# Side-chain replacements in a nanobody directed at a putative pre-16S rRNA nuclease

The target was a putative pre-16S rRNA nuclease from an Acidimicrobiaceae bacterium.

Target sequence: MRTVALDMGDKRIGIAVSDSNGLLAVPSRVFKRGSDRLGDLRKLASELAEYDAMTVVVGLPLSLSGEIGPKAMMVLEEIELLRAELPNLAVVTHDERMSTISASRALFDAGRSSRSLRQVVDASSAAIILQSWLDANRN

Starting nanobody, numbered sequentially along the chain: QVQLVESGGGLVQAGGSLRLSCAASGFTLSISFAAWYRQAPGKEREWVAAIFGSPILAKYADSVKGRFTISRDNAKNTVYLQMNSLKPEDTAVYYCYVFDDDHYWGQGTQVTVSA

Folding the sequences together gives this model.
Amino acid sequence: MRTVALDMGDKRIGIAVSDSNGLLAVPSRVFKRGSDRLGDLRKLASELAEYDAMTVVVGLPLSLSGEIGPKAMMVLEEIELLRAELPNLAVVTHDERMSTISASRALFDAGRSSRSLRQVVDASSAAIILQSWLDANRN
Amino acid sequence: QVQLVESGGGLVQAGGSLRLSCAASGFTLSISFAAWYRQAPGKEREWVAAIFGSPILAKYADSVKGRFTISRDNAKNTVYLQMNSLKPEDTAVYYCYVFDDDHYWGQGTQVTVSA
Repeated sequence: MRTVALDMGDKRIGIAVSDSNGLLAVPSRVFKRGSDRLGDLRKLASELAEYDAMTVVVGLPLSLSGEIGPKAMMVLEEIELLRAELPNLAVVTHDERMSTISASRALFDAGRSSRSLRQVVDASSAAIILQSWLDANRN
Repeated sequence: QVQLVESGGGLVQAGGSLRLSCAASGFTLSISFAAWYRQAPGKEREWVAAIFGSPILAKYADSVKGRFTISRDNAKNTVYLQMNSLKPEDTAVYYCYVFDDDHYWGQGTQVTVSA
């Protein structure tokens, strides 16, 4: 069973995919946003269908206190649009406040000072989100 | 030009140890996802160990847990696989994998474990 994860950024969406055994999260690619939000999400949904996945995990960027801020609200809205385009896939959230994800994101954010590194950082952040979800759902 | 060069393979008796190295050039490993895979003759390539992110997160296939350790040395831009308590079934070509701006593979290094 394959699982895909998304790191829904303002300009770019990082994509990671589980290996065939569902044990390892591997960075895959980055989807670059344009000016048409709904069109971008429809194209993203088409690309997600290519992974032959049953589940899409979306990182949810809650505030440290657990409140839904503007970024989390936008992600939740986009999740509903993705669900409409992907009726046969489970689209679920994963709380990014997990200590491993938070620490890794801070160091990745420090490394995002260069445009040449952004694709590595975005896809790797998605892989950390996915690995955290896989570990939590393995029993 | 991005390049991955594995080294450290060889012939070793069961119970022995080897340390594989994967030296990277053309990009910085400190924020890259890196992994080791292996392929035995007639078998599909399988994942062995992975290291990504910071703090350093390491994951291992069940068949190697407790025996193998993945690490990296950012100053040397190198990923390592320490292989202890080697078994004949660990015999394979070992490949380094790195995700950076694309997916990169090394050419592989042979590990042979004799009974």

All structures and outcomes reported here were predicted by computer, not measured.

## 1. Positions 99 and 101

Replacing CDR3 phenylalanine 99 with isoleucine and aspartate 101 with asparagine gave a variant that scored far below the starting design, which was kept. Phe99 had rested against target Pro27, Ser28 and Ala123, whereas Asp101 had only grazed the surface. The variant could not be placed reliably on the target. Loss of the broad aromatic ring was a plausible, though unisolated, cause.

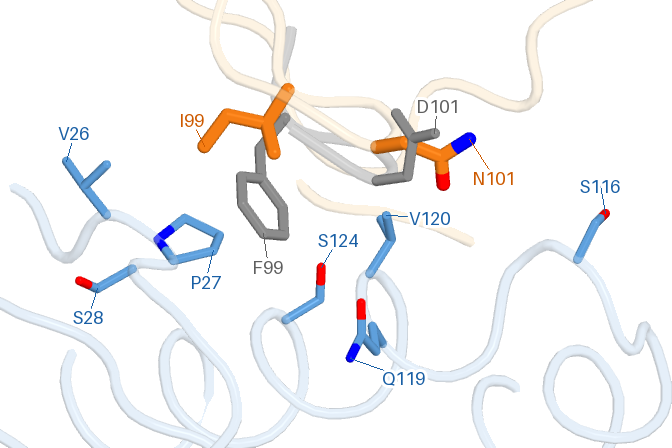
Phenylalanine 99 to isoleucine and aspartate 101 to asparagine near target Pro27, Ser28 and Val120, with old side chains gray, new ones orange and target residues blue. Here and below, any dashes link polar atoms that lie close in one sampled model; the text goes by what most predictions agree on, which may be fewer bonds.

## 2. Positions 55 and 99

With proline 55 changed to alanine in CDR2 and phenylalanine 99 to tyrosine, the modelled interaction grew stronger, and this variant became the current lead. Tyr99 preserved the ring's contacts with target Pro27, Ser28 and Ala123. Neither residue at position 55 made steady contact, but neighbouring Ile56 gained packing against target Thr100, Ala103 and Ser104. Removing the rigid proline may have let the loop settle differently.

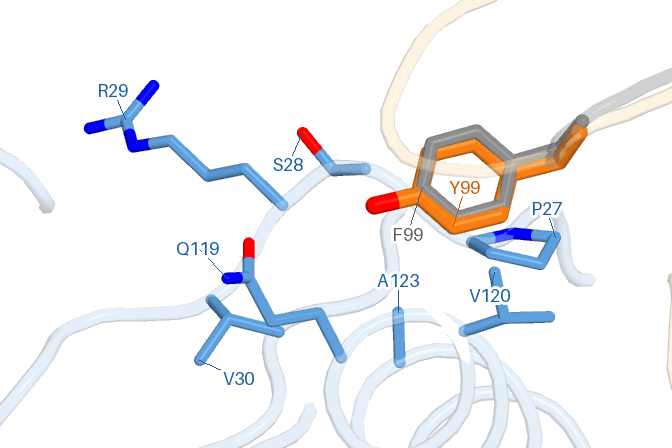
Phenylalanine 99 to tyrosine beside target Pro27, Ser28 and Ala123.

## 3. Positions 31, 54 and 103

A variant combining isoleucine 31 to tyrosine, serine 54 to leucine and histidine 103 to lysine scored below the current lead and was dropped. In CDR1, Tyr31 added target Val121 to the existing contacts with Phe108 and Leu117. Leu54 kept target Phe108 but lost Leu107. In CDR3, Lys103 still lay against target Ser28 but lacked the histidine's hydrogen bond to its backbone.

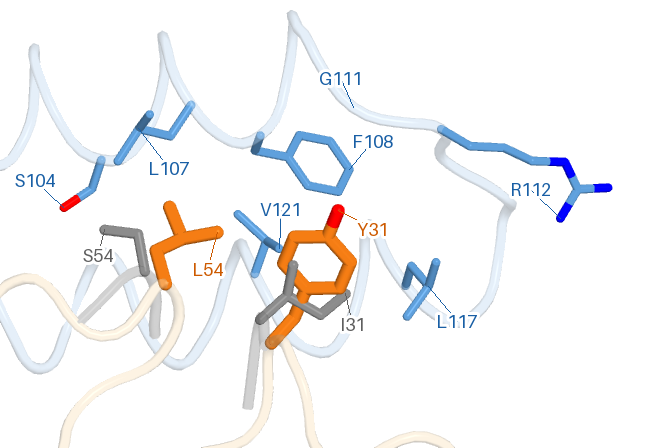
Isoleucine 31 to tyrosine and serine 54 to leucine near target Leu107, Phe108 and Leu117.

## 4. Positions 31 and 54

Isoleucine 31 to tyrosine and serine 54 to leucine, without the lysine, scored level with the current lead and were not adopted. Both side chains touched target Phe108, and Tyr31 exchanged Leu117 for Arg112. Comparison with the preceding variant pointed to Lys103 as the harmful replacement, probably through the lost hydrogen bond.

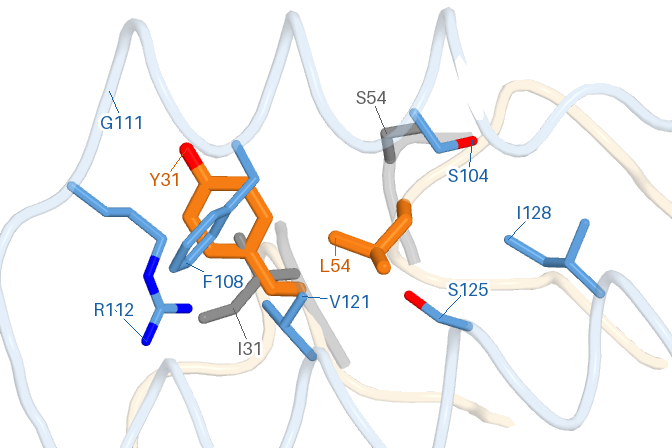
Isoleucine 31 to tyrosine and serine 54 to leucine near target Phe108 and Arg112.

## 5. Positions 32, 56 and 101

The modelled interaction was essentially unchanged by serine 32 to arginine, isoleucine 56 to glutamate and aspartate 101 to glutamine, so the current lead stood. In a shifted pose, CDR1 Arg32 formed a salt bridge with target Asp122, and Tyr99 hydrogen-bonded to the target's Ala123 backbone. However, Glu56 traded the isoleucine's broad packing for target Phe108 alone, Gln101 found no steady partner, and binder Phe33 and Tyr97 left target Val26. Gains and losses may have cancelled.

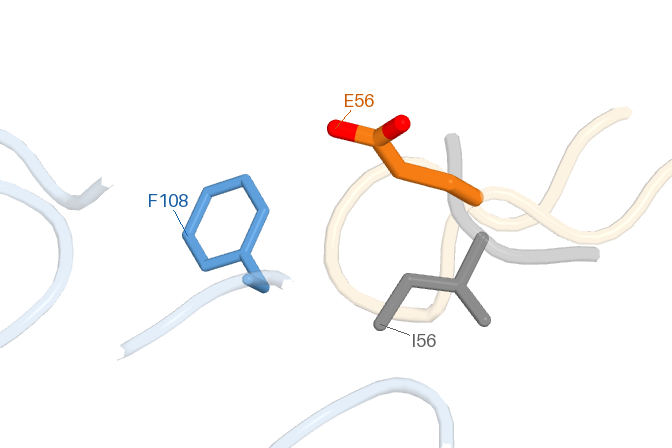
Isoleucine 56 to glutamate near target Phe108, with the old binder overlaid on the new pose.

## 6. Positions 101 and 103

Aspartate 101 to glutamate, together with histidine 103 to lysine, weakened the modelled interaction, and neither was kept. The longer Glu101 reached target Ser116, but Lys103 only brushed Pro27 and Ser28. Again, the flexible lysine failed to reproduce the backbone hydrogen bond made by the compact histidine ring.

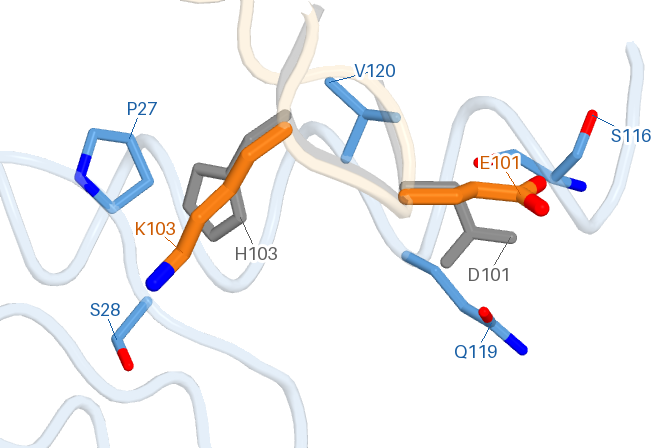
Aspartate 101 to glutamate and histidine 103 to lysine near target Ser116, Pro27 and Ser28.

## 7. Positions 32, 54 and 101

The variant carrying serine 32 to arginine, serine 54 to leucine and aspartate 101 to glycine scored above the current lead and succeeded it. Leu54 left the serine's site at target Leu107 and Phe108 to pack against Ser104, Val121, Ser125 and Ile128, with its backbone hydrogen-bonded to Ser104. Arg32 and Gly101 made only glancing contacts, and Ile56 lost some packing. The leucine's largely nonpolar seat may have helped, but leucine here had brought no gain in earlier combinations.

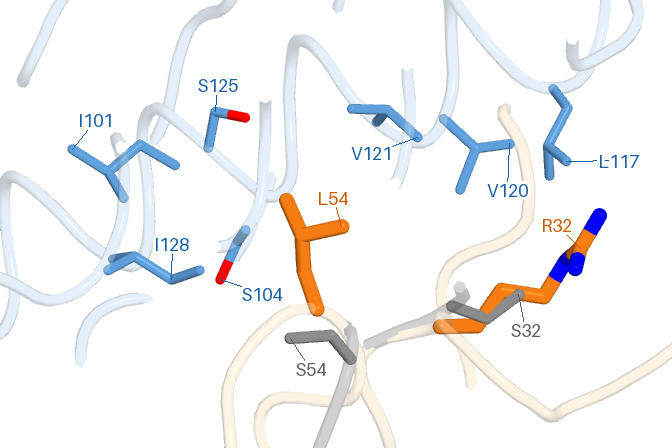
Serine 54 to leucine and serine 32 to arginine near target Ser104, Val120, Val121 and Ile128.

## 8. Positions 101 and 103

When glycine 101 was changed to threonine and histidine 103 to arginine, the modelled interaction became weaker, and the current lead was retained. Thr101 merely skimmed target Ser116, Gln119 and Val120. Arg103, like lysine, lost the hydrogen bond to target Ser28, suggesting that a long cationic side chain could not stand in for histidine.

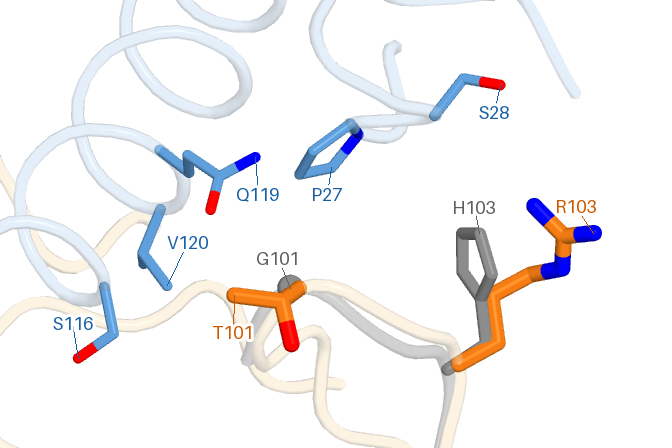
Histidine 103 to arginine and glycine 101 to threonine near target Ser28, Gln119 and Val120.

## 9. Positions 53 and 58

Two CDR2 replacements, glycine 53 to valine and alanine 58 to isoleucine, scored above the current lead and were carried forward. Neither position touched the target steadily before or after, so direct contacts did not explain the gain. Elsewhere, Arg32 paired with target Asp122, Tyr99 hydrogen-bonded to the target's Ala123 backbone and Lys59 met target Leu24, although Phe33 and Tyr97 each lost some packing. The β-branched residues may have acted by constraining the loop.

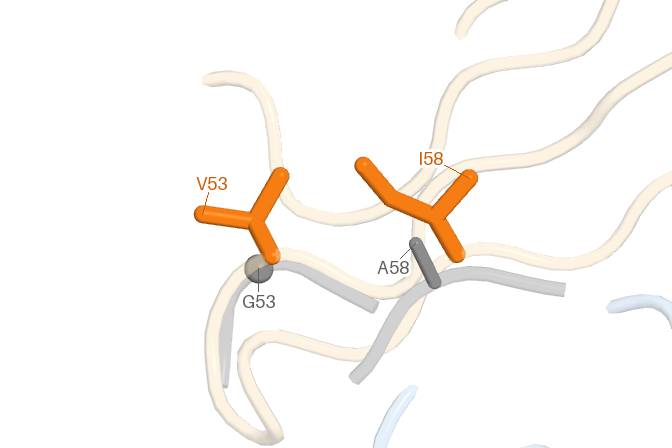
Glycine 53 to valine and alanine 58 to isoleucine, with no target residue close enough to be drawn.

## 10. Positions 31, 34 and 97

Isoleucine 31 to tyrosine, alanine 34 to leucine and tyrosine 97 to phenylalanine left the modelled interaction about as strong as before and were set aside. Ile31 by now had no steady contact, whereas Tyr31 hydrogen-bonded to the target's Leu107 backbone and lay against Gly111 and Leu117. Phe97 rested on target Val26, and Leu34 made no steady contact. The pose shifted, however, breaking the Arg32 salt bridge and Tyr99 hydrogen bond, which perhaps offset these additions.

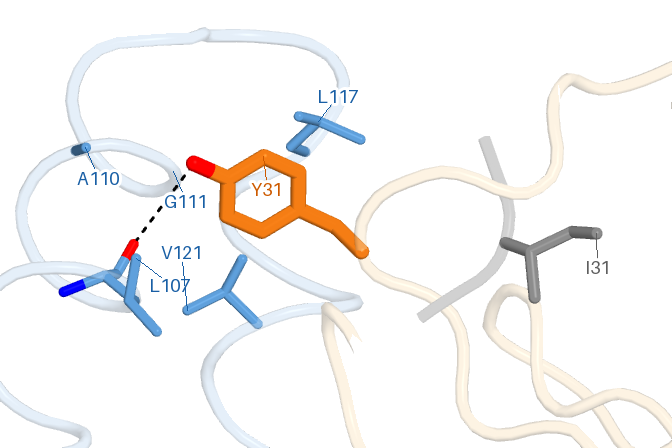
Isoleucine 31 to tyrosine near target Leu107, Gly111 and Leu117, with the old binder overlaid on the new pose.

## 11. Positions 32 and 33

Changing arginine 32 to tryptophan and phenylalanine 33 to leucine made the modelled interaction much weaker, and the variant was discarded. The uncharged Trp32 lost target Asp122 and found no other steady partner. Leu33 kept the contacts with target Val26 and Pro27, but the pose moved. Framework Trp47 lost its hydrogen bond to target Asp19, and Phe52 withdrew from target Ala25 and Ala127. Either replacement could have caused this wider disruption.

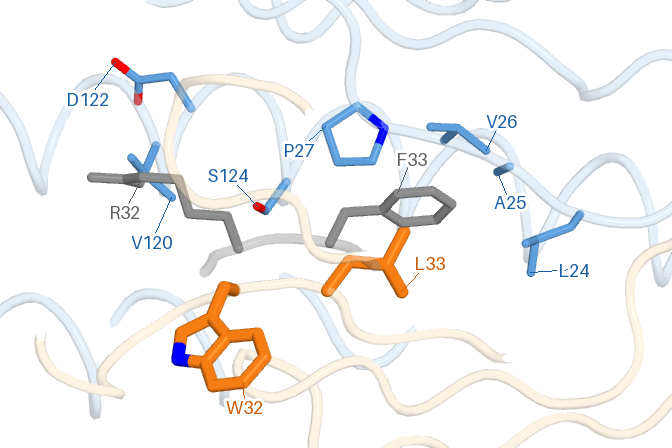
Arginine 32 to tryptophan and phenylalanine 33 to leucine near target Asp122, Val26 and Pro27.

## 12. Positions 32 and 97

Arginine 32 to threonine with tyrosine 97 to tryptophan scored far below the current lead, which remained in place. Thr32 touched target Phe108 and Val120 and hydrogen-bonded to Ser124, but gave up the salt bridge. Trp97 pressed more closely against target Val26 and Pro27, while Tyr99 lost its bond to target Ala123. Since variant 10 had lost both polar links without penalty, the bulky tryptophan may also have contributed.

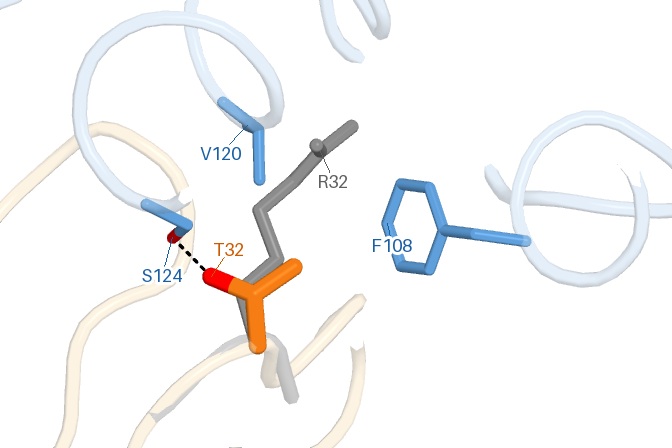
Arginine 32 to threonine near target Phe108, Val120 and Ser124, with the old binder overlaid on the new pose.

## 13. Positions 52 and 99

The modelled interaction weakened sharply with phenylalanine 52 to tyrosine and tyrosine 99 to phenylalanine, and both were rejected. In CDR2, Phe52 had nestled among target Leu24, Ala25, Ala127, Ile128 and Gln131. Tyr52 hydrogen-bonded to Gln131 and the Ala25 backbone but lost Leu24 and Ile128, as the pose shifted and the Arg32 salt bridge broke. Phe99 lacked the bond to target Ala123. A hydroxyl thus seemed useful at 99 and ill suited to the mostly nonpolar site at 52, although the two effects were not separated.

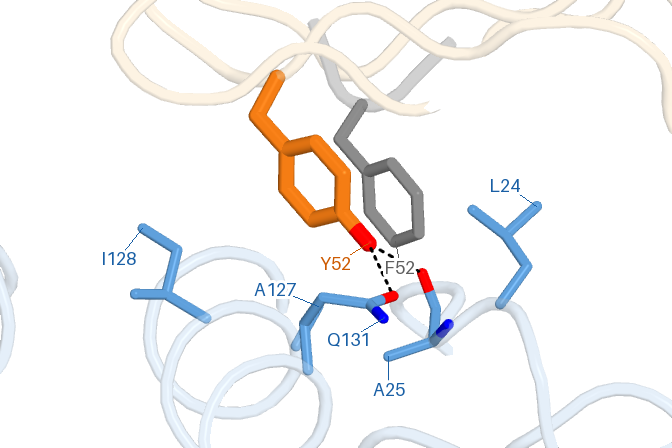
Phenylalanine 52 to tyrosine among target Leu24, Ala25, Ala127, Ile128 and Gln131.

## 14. Positions 31, 56 and 100

A variant with isoleucine 31 to tyrosine, isoleucine 56 to glycine and aspartate 100 to serine scored on a par with the current lead and did not displace it. Tyr31 packed against target Phe108, Leu117 and Val121, but the Arg32 salt bridge and Tyr99 hydrogen bond again disappeared. Ile56 and Asp100 no longer had steady contacts to lose. Gly56 made none either, and Ser100 only grazed target Val120.

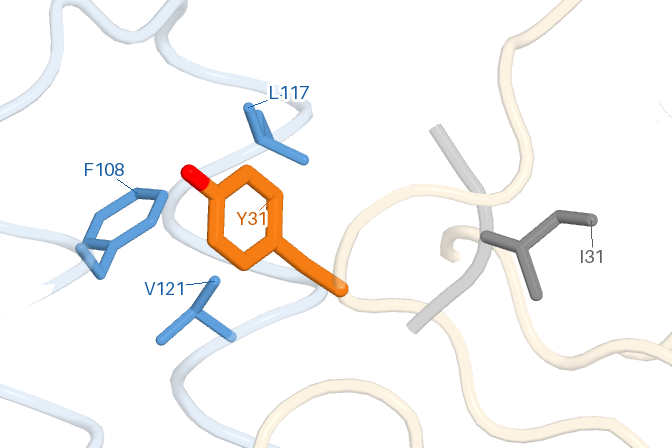
Isoleucine 31 to tyrosine near target Phe108, Leu117 and Val121, with the old binder overlaid on the new pose.

## 15. Positions 54, 56 and 100

Leucine 54 to phenylalanine, isoleucine 56 to glycine and aspartate 100 to serine together strengthened the modelled interaction, and all were adopted. Leu54 had retained only slight contact, whereas the larger Phe54 ring lay against target Leu117, Arg118 and Gln119. Gly56 and Ser100 had no steady partners and had also appeared in the preceding, neutral variant. Phe54 was therefore the likeliest contributor, though it was never tested alone.

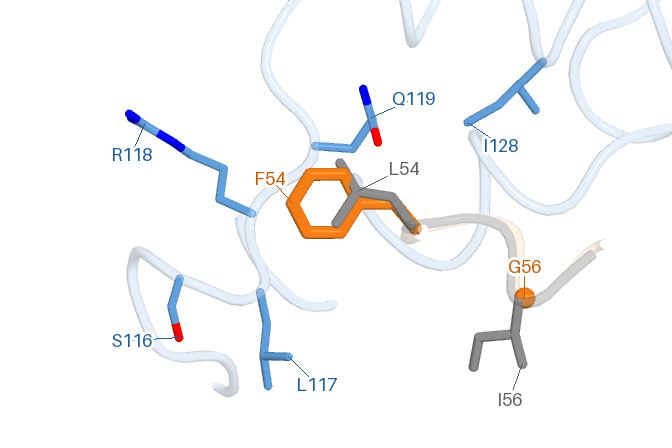
Leucine 54 to phenylalanine and isoleucine 56 to glycine near target Leu117, Arg118 and Gln119.

## The resulting design and the target's preferences

Variant 15 was the best overall, scoring far above the starting design with a confidently predicted interface.

Final sequence: QVQLVESGGGLVQAGGSLRLSCAASGFTLSIRFAAWYRQAPGKEREWVAAIFVFAGLIKYADSVKGRFTISRDNAKNTVYLQMNSLKPEDTAVYYCYVYSGDHYWGQGTQVTVSA

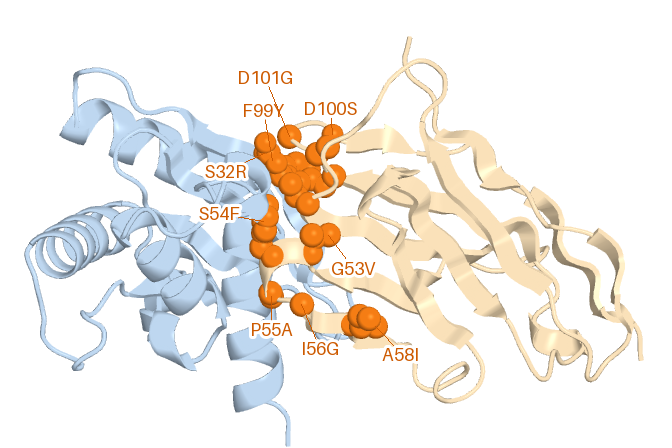
The final complex, with the target pale blue, the binder pale orange and side chains that differ from the start shown as orange spheres.

The predictions favored a largely aromatic binding face. Binder Trp47, Ala50, Phe52 and Phe33 covered the target's Leu23–Pro27 stretch, with Phe52 also reaching Ala127, Ile128 and Gln131, and Phe54 covered target Leu117–Gln119. At position 99 they favored tyrosine, which both packed against target Pro27 and hydrogen-bonded to the Ala123 backbone.

Around this core, the favored polar pairs were binder His103 with the target's Ser28 backbone, Arg32 with target Asp122, Lys59 with target Asp135 and Trp47 with target Asp19, though the last two binder positions were never varied. Small residues sufficed at binder positions 55, 56, 100 and 101, and β-branched residues at 53 and 58 appeared to help indirectly.

The predictions argued against lysine or arginine at 103. They also disfavored combinations containing isoleucine at 99, tyrosine at 52, leucine at 33, tryptophan at 97, or tryptophan or threonine at 32. Extra contact alone was not enough: tyrosine at 31 repeatedly touched the target, yet no variant carrying it scored above the current lead.